Editing a minibinder against a Sphingobacterium cyclo-ligase

The starting design is a 65-residue minibinder that rests two strands against its target, 5-formyltetrahydrofolate cyclo-ligase from Sphingobacterium. Nothing here was made or tested in a lab: structures and outcomes alike are computed.

Target: MKSKKDLRQEFKTKRCQLSEEEEHMLNQKLQMQFRGIDLSLIRYLHVFLPITKYHEPNTYPMIEYLKEAFPQMMLVVSRSNFEDCSMQHYILDQHTVFEINRWGIPEPVAGLEVAPSEIDFILVPLLAFDSNGHRVGYGKGFYDRFFALCRPDVQRVGLSFFDPVENIADENEHDVRLTKAITPERIYHFD

Starting design: MKLEELRKEANKRAEEKAKEGERLRIYTVEAGKERIVLLGPENDEEFKRLLKALAKVFTEEVKRR

Predicted structure:
């Protein structure tokens, strides 16, 4: 069993070792699995914009799919405040204004704001997850804080290029678990 | 792949302009039921040329499918 710290280092390394061709193939498979999720009851879907230098799953094909298949769905993006680990949420539309921050992350800075309580479904960035739905993020607690402000029934769906680990050794019982995780090969369900 | 090359060039240009302090917007390029979504500056002539070229190639590729 490995700690969150060990898993962060391990999975950052695994991402960096992916070839461009491997990453492209994994992203295509992730997109195919995503299309298999029933979104018929989802009005507000929160999506992260991928951080290229961190080799995150590419969510743009998912956004492209959603805009065509679910044109009435409201897509939501967020700006992170690193001083208090809070997030501010905005509708993703033609009026949304973006800046790239000092870490190379696109973030909305103006637009129509969304309360966390309006969000039905969240695509969750992560480095690793386990068979119980616990996850390893980048270590700042942004998504745990965000989940605390959401409705209890929000779908919390991780995206991962890699299979789950068996267990995370130092998981906190108060950390909010994923409801699902999407990998290139399958969709995992957690209670 | 000409389409993927244009996507990469447009994204690179957007990143360059953002590093210079320019704000970005969402752009959606449609061809039939297909979509391409990218971030880009509002007032950059090179980005506009890349976006127009992308839209043309995308439309041609969708027609061939």
């Amino acid at each position: 069993m490995k700690s969150k710290k060990d898993l962060r280092q391990e999975f950052k390394t695994k991402r960096c070792q992916l070839s461009e061709e491997e990453e492209h193939m994994l992203n295509q498979k992730l997109q195919m699995q995503f299309r298999g999720i029933d979104l018929s009851l989802i009005r507000y879907l929160h999506v992260f914009l991928p951080i290229t230098k961190y080799h995150e799953p590419n969510t743009y094909p998912m956004i492209e799919y959603l805009k065509e298949a679910f044109p009435q769905m409201m897509l939501v993006v967020s700006r992170s405040n690193f001083e208090d680990c809070s997030m501010q949420h905005y509708i993703l539309d033609q009026h949304t204004v973006f800046e790239i921050n000092r870490w190379g992350i696109p973030e909305p800075v103006a637009g129509l704001e969304v309360a966390p309580s309006e969000i039905d479904f969240i695509l969750v960035p992560l480095l690793a997850f386990d068979s119980n739905g616990h996850r390893v993020g980048y270590g700042k607690g942004f998504y745990d804080r965000f989940f605390a402000l959401c409705r209890p029934d929000v779908q919390r769906v991780g995206l991962s290029f890699f299979d789950p680990v068996e267990n995370i050794a130092d998981e906190n019982e108060h950390d909010v678990r994923l409801t699902k995780a999407i990998t290139p090969e399958r969709i995992y369900h957690f209670d | 792949m000409k389409l993927e090359e244009l996507r990469k060039e447009a994204n690179k240009r957007a990143e360059e302009k953002a590093k210079e302090g320019e704000r970005l917007r969402i752009y959606t390029v449609e061809a039939g039921k297909e979509r391409i979504v990218l971030l880009g500056p509002e007032n950059d002539e090179e980005f506009k040329r890349l976006l127009k070229a992308l839209a043309k190639v995308f439309t041609e590729e969708v027609k061939r499918r």

The binder's first strand runs along a target strand, with a backbone hydrogen bond from binder Leu24 to target Phe98. Its second strand lies against a target helix bearing Tyr60, Ile63, Glu64, Lys67 and Glu68. Binder Val37 touches all of these but Glu68, and hydrogen-bonds through its backbone to Glu64. From the binder's first helix, Arg7 and Lys8 form salt bridges with target Glu64 and Glu20, respectively.

Is R35N, on the binder's second strand, predicted to harm or help the complex?

Result: Harmful, by a wide margin. Arg35 lies against target Glu64 and Glu68, and with asparagine there the binder has no reliable placement. A long, positive side chain probably suits this acidic patch better than a short, neutral one.

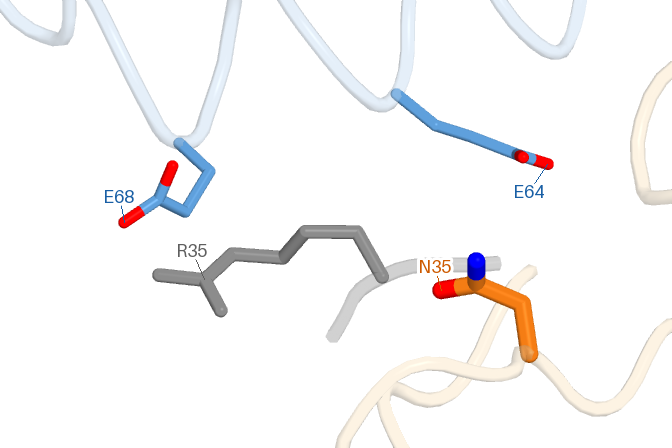
R35N overlaid on the earlier pose near target Glu64 and Glu68, with the old side chain gray, the new one orange and target residues blue. Each close-up shows one of several predicted models, with close polar atoms joined by dashes; the text counts only contacts that most of the models share.

What does T28E, on the first strand, do to predicted affinity?

Result: Reduces it sharply. Thr28 rests on target Lys67, so glutamate might seem a natural partner, yet the variant finds no dependable pose. It may add too much negative charge near target Glu64, or lose threonine's preference for strands.

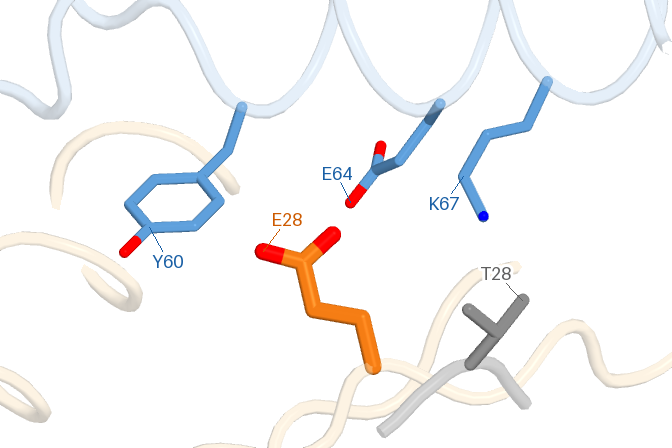
T28E overlaid on the earlier pose, with target Tyr60, Glu64 and Lys67.

Would K33Y, in the loop between the strands, improve our hit?

Result: No, a large predicted setback. Tyr33 touches target Glu68 just as Lys33 does, but binder Arg35 loses contact with target Glu64. Giving up a positive charge beside these glutamates is a plausible cause.

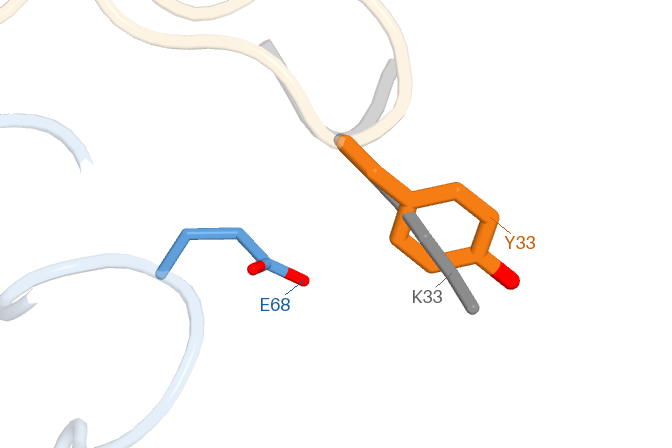
K33Y beside target Glu68.

Does R35F harm or help the modelled complex?

Result: Very harmful. Arginine's contacts with target Glu64 and Glu68 give way to an uncertain placement. Phenylalanine supplies the bulk that asparagine lacks and still fares badly, which suggests that charge or flexible reach matters here.

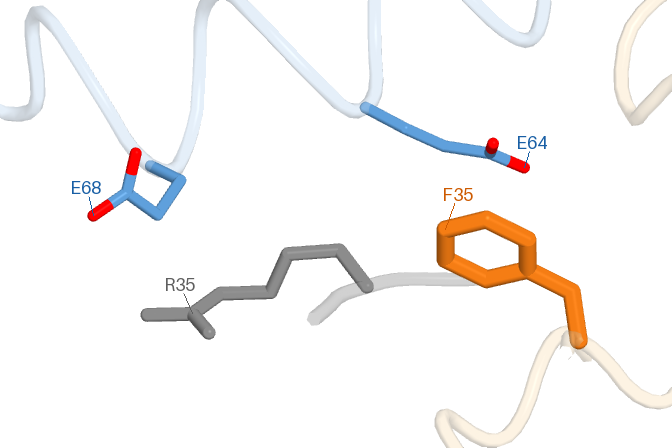
R35F overlaid on the earlier pose, with target Glu64 and Glu68.

How does A18Q, in the loop before the first strand, affect predicted affinity?

Result: It falls steeply. Ala18 sits against target Ile100, while the glutamine variant cannot be placed with any certainty. A polar amide may be a poor neighbor for that hydrophobic side chain.

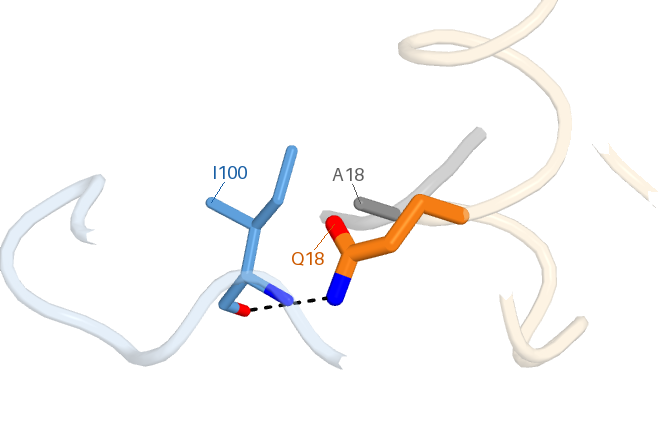
A18Q beside target Ile100.

Would switching to I26L, on the first strand, improve the hit?

Result: Yes, a predicted improvement. Ile26 contacts target Leu92 and Phe98, whereas Leu26 contacts Leu92 and Asp93. That exchange is no obvious gain, but moving the side chain's branch away from the backbone may ease its fit. I26L is carried forward as the best design so far.

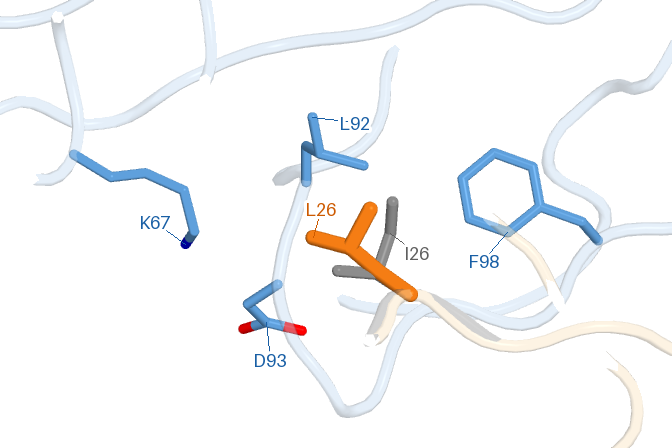
I26L among target Lys67, Leu92, Asp93 and Phe98.

Is a further edit there, L26F, expected to harm or help?

Result: Neither; roughly neutral. The ring keeps leucine's contacts with target Leu92 and Asp93 and also reaches Ile63 and Lys67. Binder Val37 loses its own contact with Lys67, so the gain and loss may cancel. Leu26 stays.

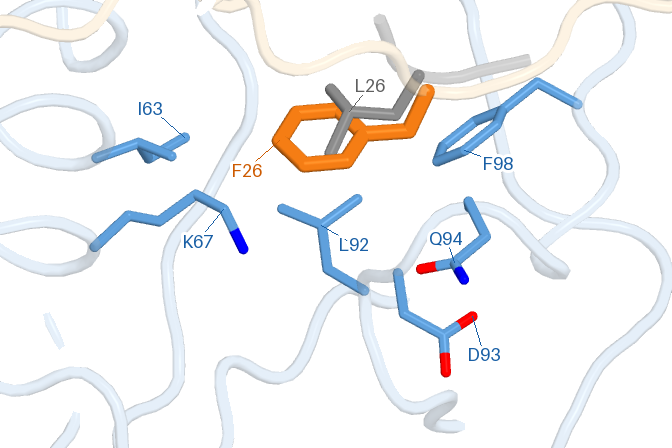
L26F with target Ile63, Lys67, Leu92 and Asp93.

What is R23Y, on the first strand, predicted to do to affinity?

Result: Reduce it. Arg23 lies over target Val97 and Glu99 and forms a salt bridge with the latter. Tyrosine touches both and adds Val109, but the bridge goes, as does binder Thr28's contact with target Lys67. The extra packing apparently does not cover these losses.

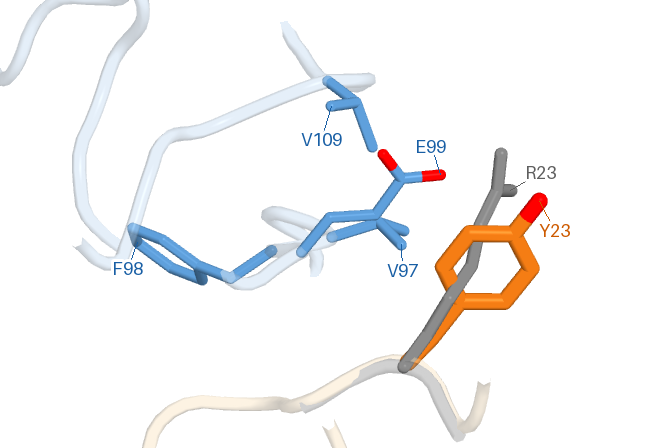
R23Y with target Val97, Phe98, Glu99 and Val109.

Would L39A, on the second strand, be an upgrade on the best design so far?

Result: No, a severe setback in the prediction. Leu39 nestles against target Phe98 and Pro106, and the alanine variant has no trustworthy pose. A lone methyl group probably leaves this hydrophobic spot unfilled.

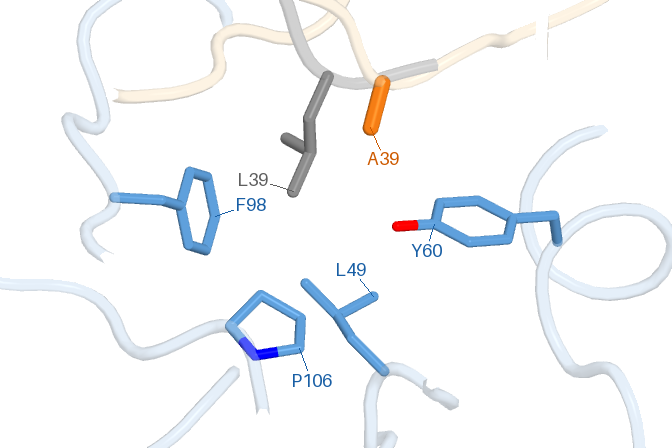
L39A with target Leu49, Tyr60, Phe98 and Pro106.

Is I36P, also on the second strand, harmful or helpful in the model?

Result: Strongly harmful. Ile36 only grazes target Glu64, yet with proline the binder's position becomes uncertain. Proline lacks a backbone amide hydrogen and restricts the chain, so it likely distorts the strand carrying binder Arg35 and Val37.

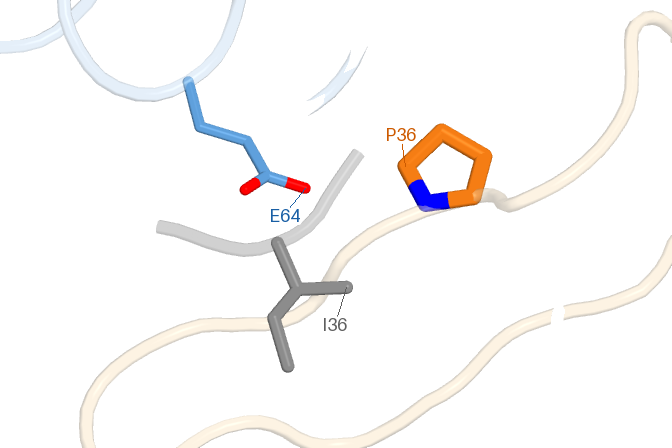
I36P overlaid on the earlier pose, with target Glu64.

With Leu26 now in place, what does R35N do to predicted affinity?

Result: Reduces it greatly. Once more, replacing the arginine that lies on target Glu64 and Glu68 leaves no convincing pose. The gain at binder position 26 evidently cannot make up for it.

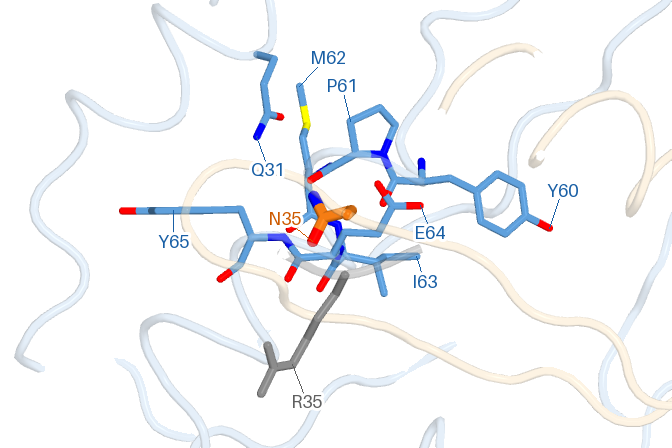
R35N overlaid on the earlier pose, with target residues including Tyr60, Ile63 and Glu64.

Would trading the best design so far for the I36V variant improve our hit?

Result: No, it is predicted to be a lateral change. Valine brushes target Glu64 as lightly as isoleucine does. Both favor strands, unlike proline, so this position seems to serve mainly the binder's own shape. Ile36 is kept.

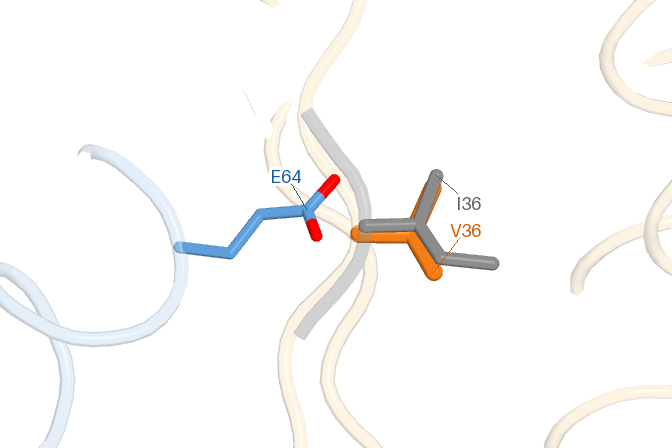
I36V beside target Glu64.

Is L39W predicted to hurt or help the complex?

Result: It hurts badly. Tryptophan retains leucine's contacts with target Phe98 and Pro106, adds Leu49 and Tyr60, and hydrogen-bonds to Tyr60. Elsewhere, binder Leu26, Lys33 and Arg35 lose touch with target Asp93, Glu68 and Glu64, respectively. The big ring may lever the binder out of place. Taken with the alanine result, this points to a spot suited to a medium side chain.

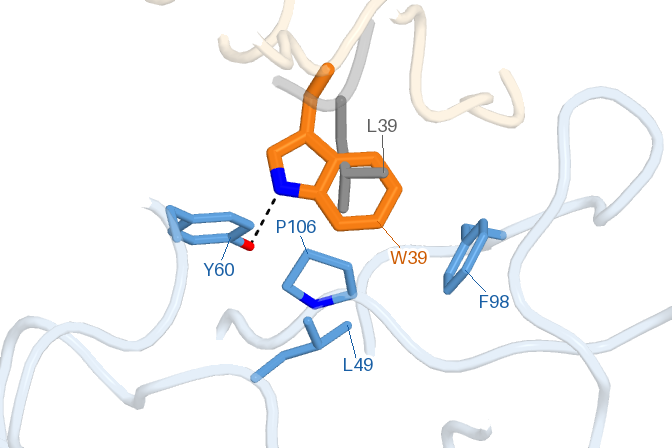
L39W with target Leu49, Tyr60, Phe98 and Pro106.

What does L26M do to computed affinity?

Result: Leaves it about the same. Methionine meets target Leu92 and Asp93, just as leucine does. Leucine, phenylalanine and methionine all lack isoleucine's branch next to the backbone, which may be why they fare alike. Leu26 remains.

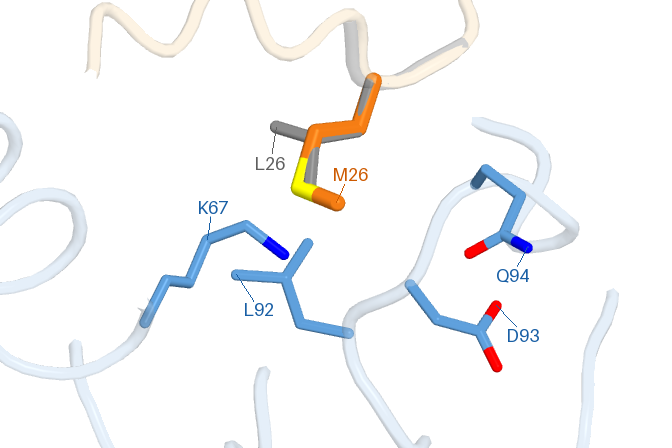
L26M with target Lys67, Leu92, Asp93 and Gln94.

Would adopting L24F, on the first strand, improve the hit?

Result: Yes, an improvement in predicted binding. Like leucine, Phe24 presses on target Ile100 and shares a backbone hydrogen bond with Phe98. The changes come nearby: binder Gly21 gains a backbone hydrogen bond with target Ile100, and binder Glu20 now meets target Asn101 and Arg102. Binder Arg23 lets go of target Val97 and Glu99, salt bridge included, so that bridge is dispensable in this arrangement.

The larger ring may settle the strand into a longer pairing with the target. I26L+L24F becomes the best design so far.

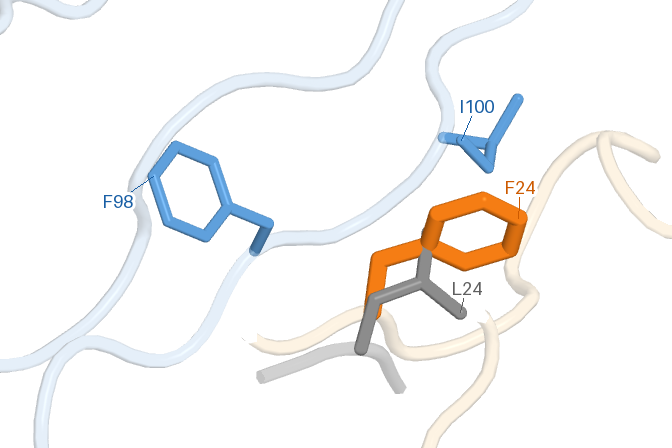
L24F with target Phe98 and Ile100.

Is E22Q, on the same strand, expected to be harmful or helpful?

Result: Neither to any real degree. Glu22 and Gln22 make the same backbone hydrogen bond with target Ile100. That bond needs no particular side-chain charge, which probably explains the indifference. Glu22 stays.

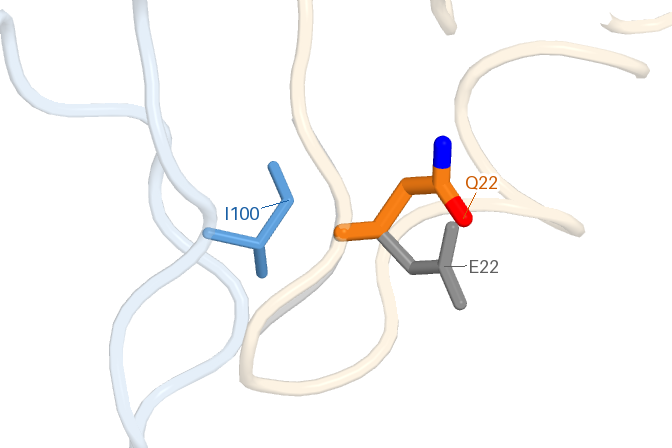
E22Q beside target Ile100.

And what does A18M do to predicted affinity?

Result: Leaves it largely alone. Methionine keeps alanine's contact with target Ile100 and extends to Pro106, while binder Leu26 slips off target Asp93. Since this long side chain is tolerated, glutamine's trouble may have been polarity more than size, though it was tried on an earlier design. Ala18 is retained.

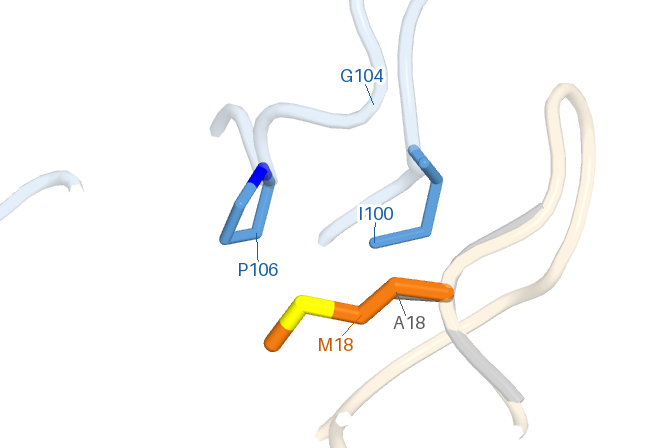
A18M with target Ile100, Gly104 and Pro106.

The best design overall is I26L+L24F, which is predicted to bind better than the start and has a confidently modelled interface.

Final design: MKLEELRKEANKRAEEKAKEGERFRLYTVEAGKERIVLLGPENDEEFKRLLKALAKVFTEEVKRR

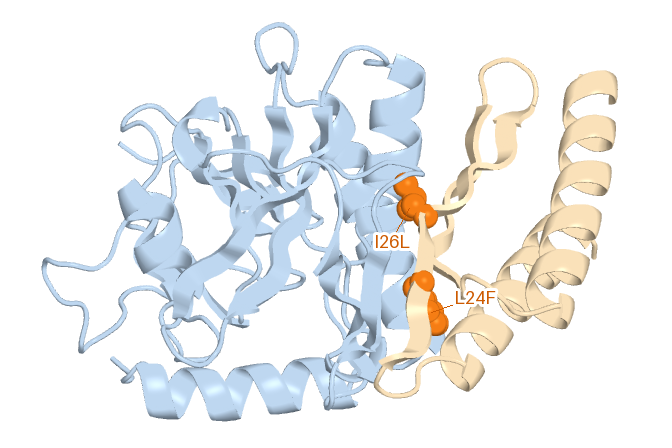
The final complex, with the target pale blue, the binder pale orange and the side chains that differ from the start as orange spheres.

For this target, the predictions favor a binder strand that pairs with the target's backbone, through binder Gly21 and Glu22 to target Ile100 and binder Phe24 to target Phe98. Hydrophobic side chains flank that pairing. Binder position 24 prefers phenylalanine to leucine against target Ile100, and position 18 accepts alanine or methionine. Position 26, against target Leu92, does best with leucine, with methionine and phenylalanine about equal.

On the second strand, the predictions favor a medium hydrophobic residue, Leu39, against target Phe98 and Pro106, and a strand-friendly isoleucine or valine at position 36. Binder Val37 holds the central contacts with the target helix, though it was never varied. Positive residues appear to suit that helix's acidic face: binder Arg7 keeps its salt bridge with target Glu64, and Lys33 and Arg35 tolerated none of the replacements tried. In the final model, however, Arg35 rests on target Lys67 and Lys33 makes no clear contact, so charge pairing may not be the whole story.

The predictions argue against shrinking or greatly enlarging binder position 39, against proline at 36, and against glutamine at 18, tyrosine at 23 or glutamate at 28. They also discourage chasing new contacts for a single side chain, which here repeatedly came at the cost of contacts elsewhere.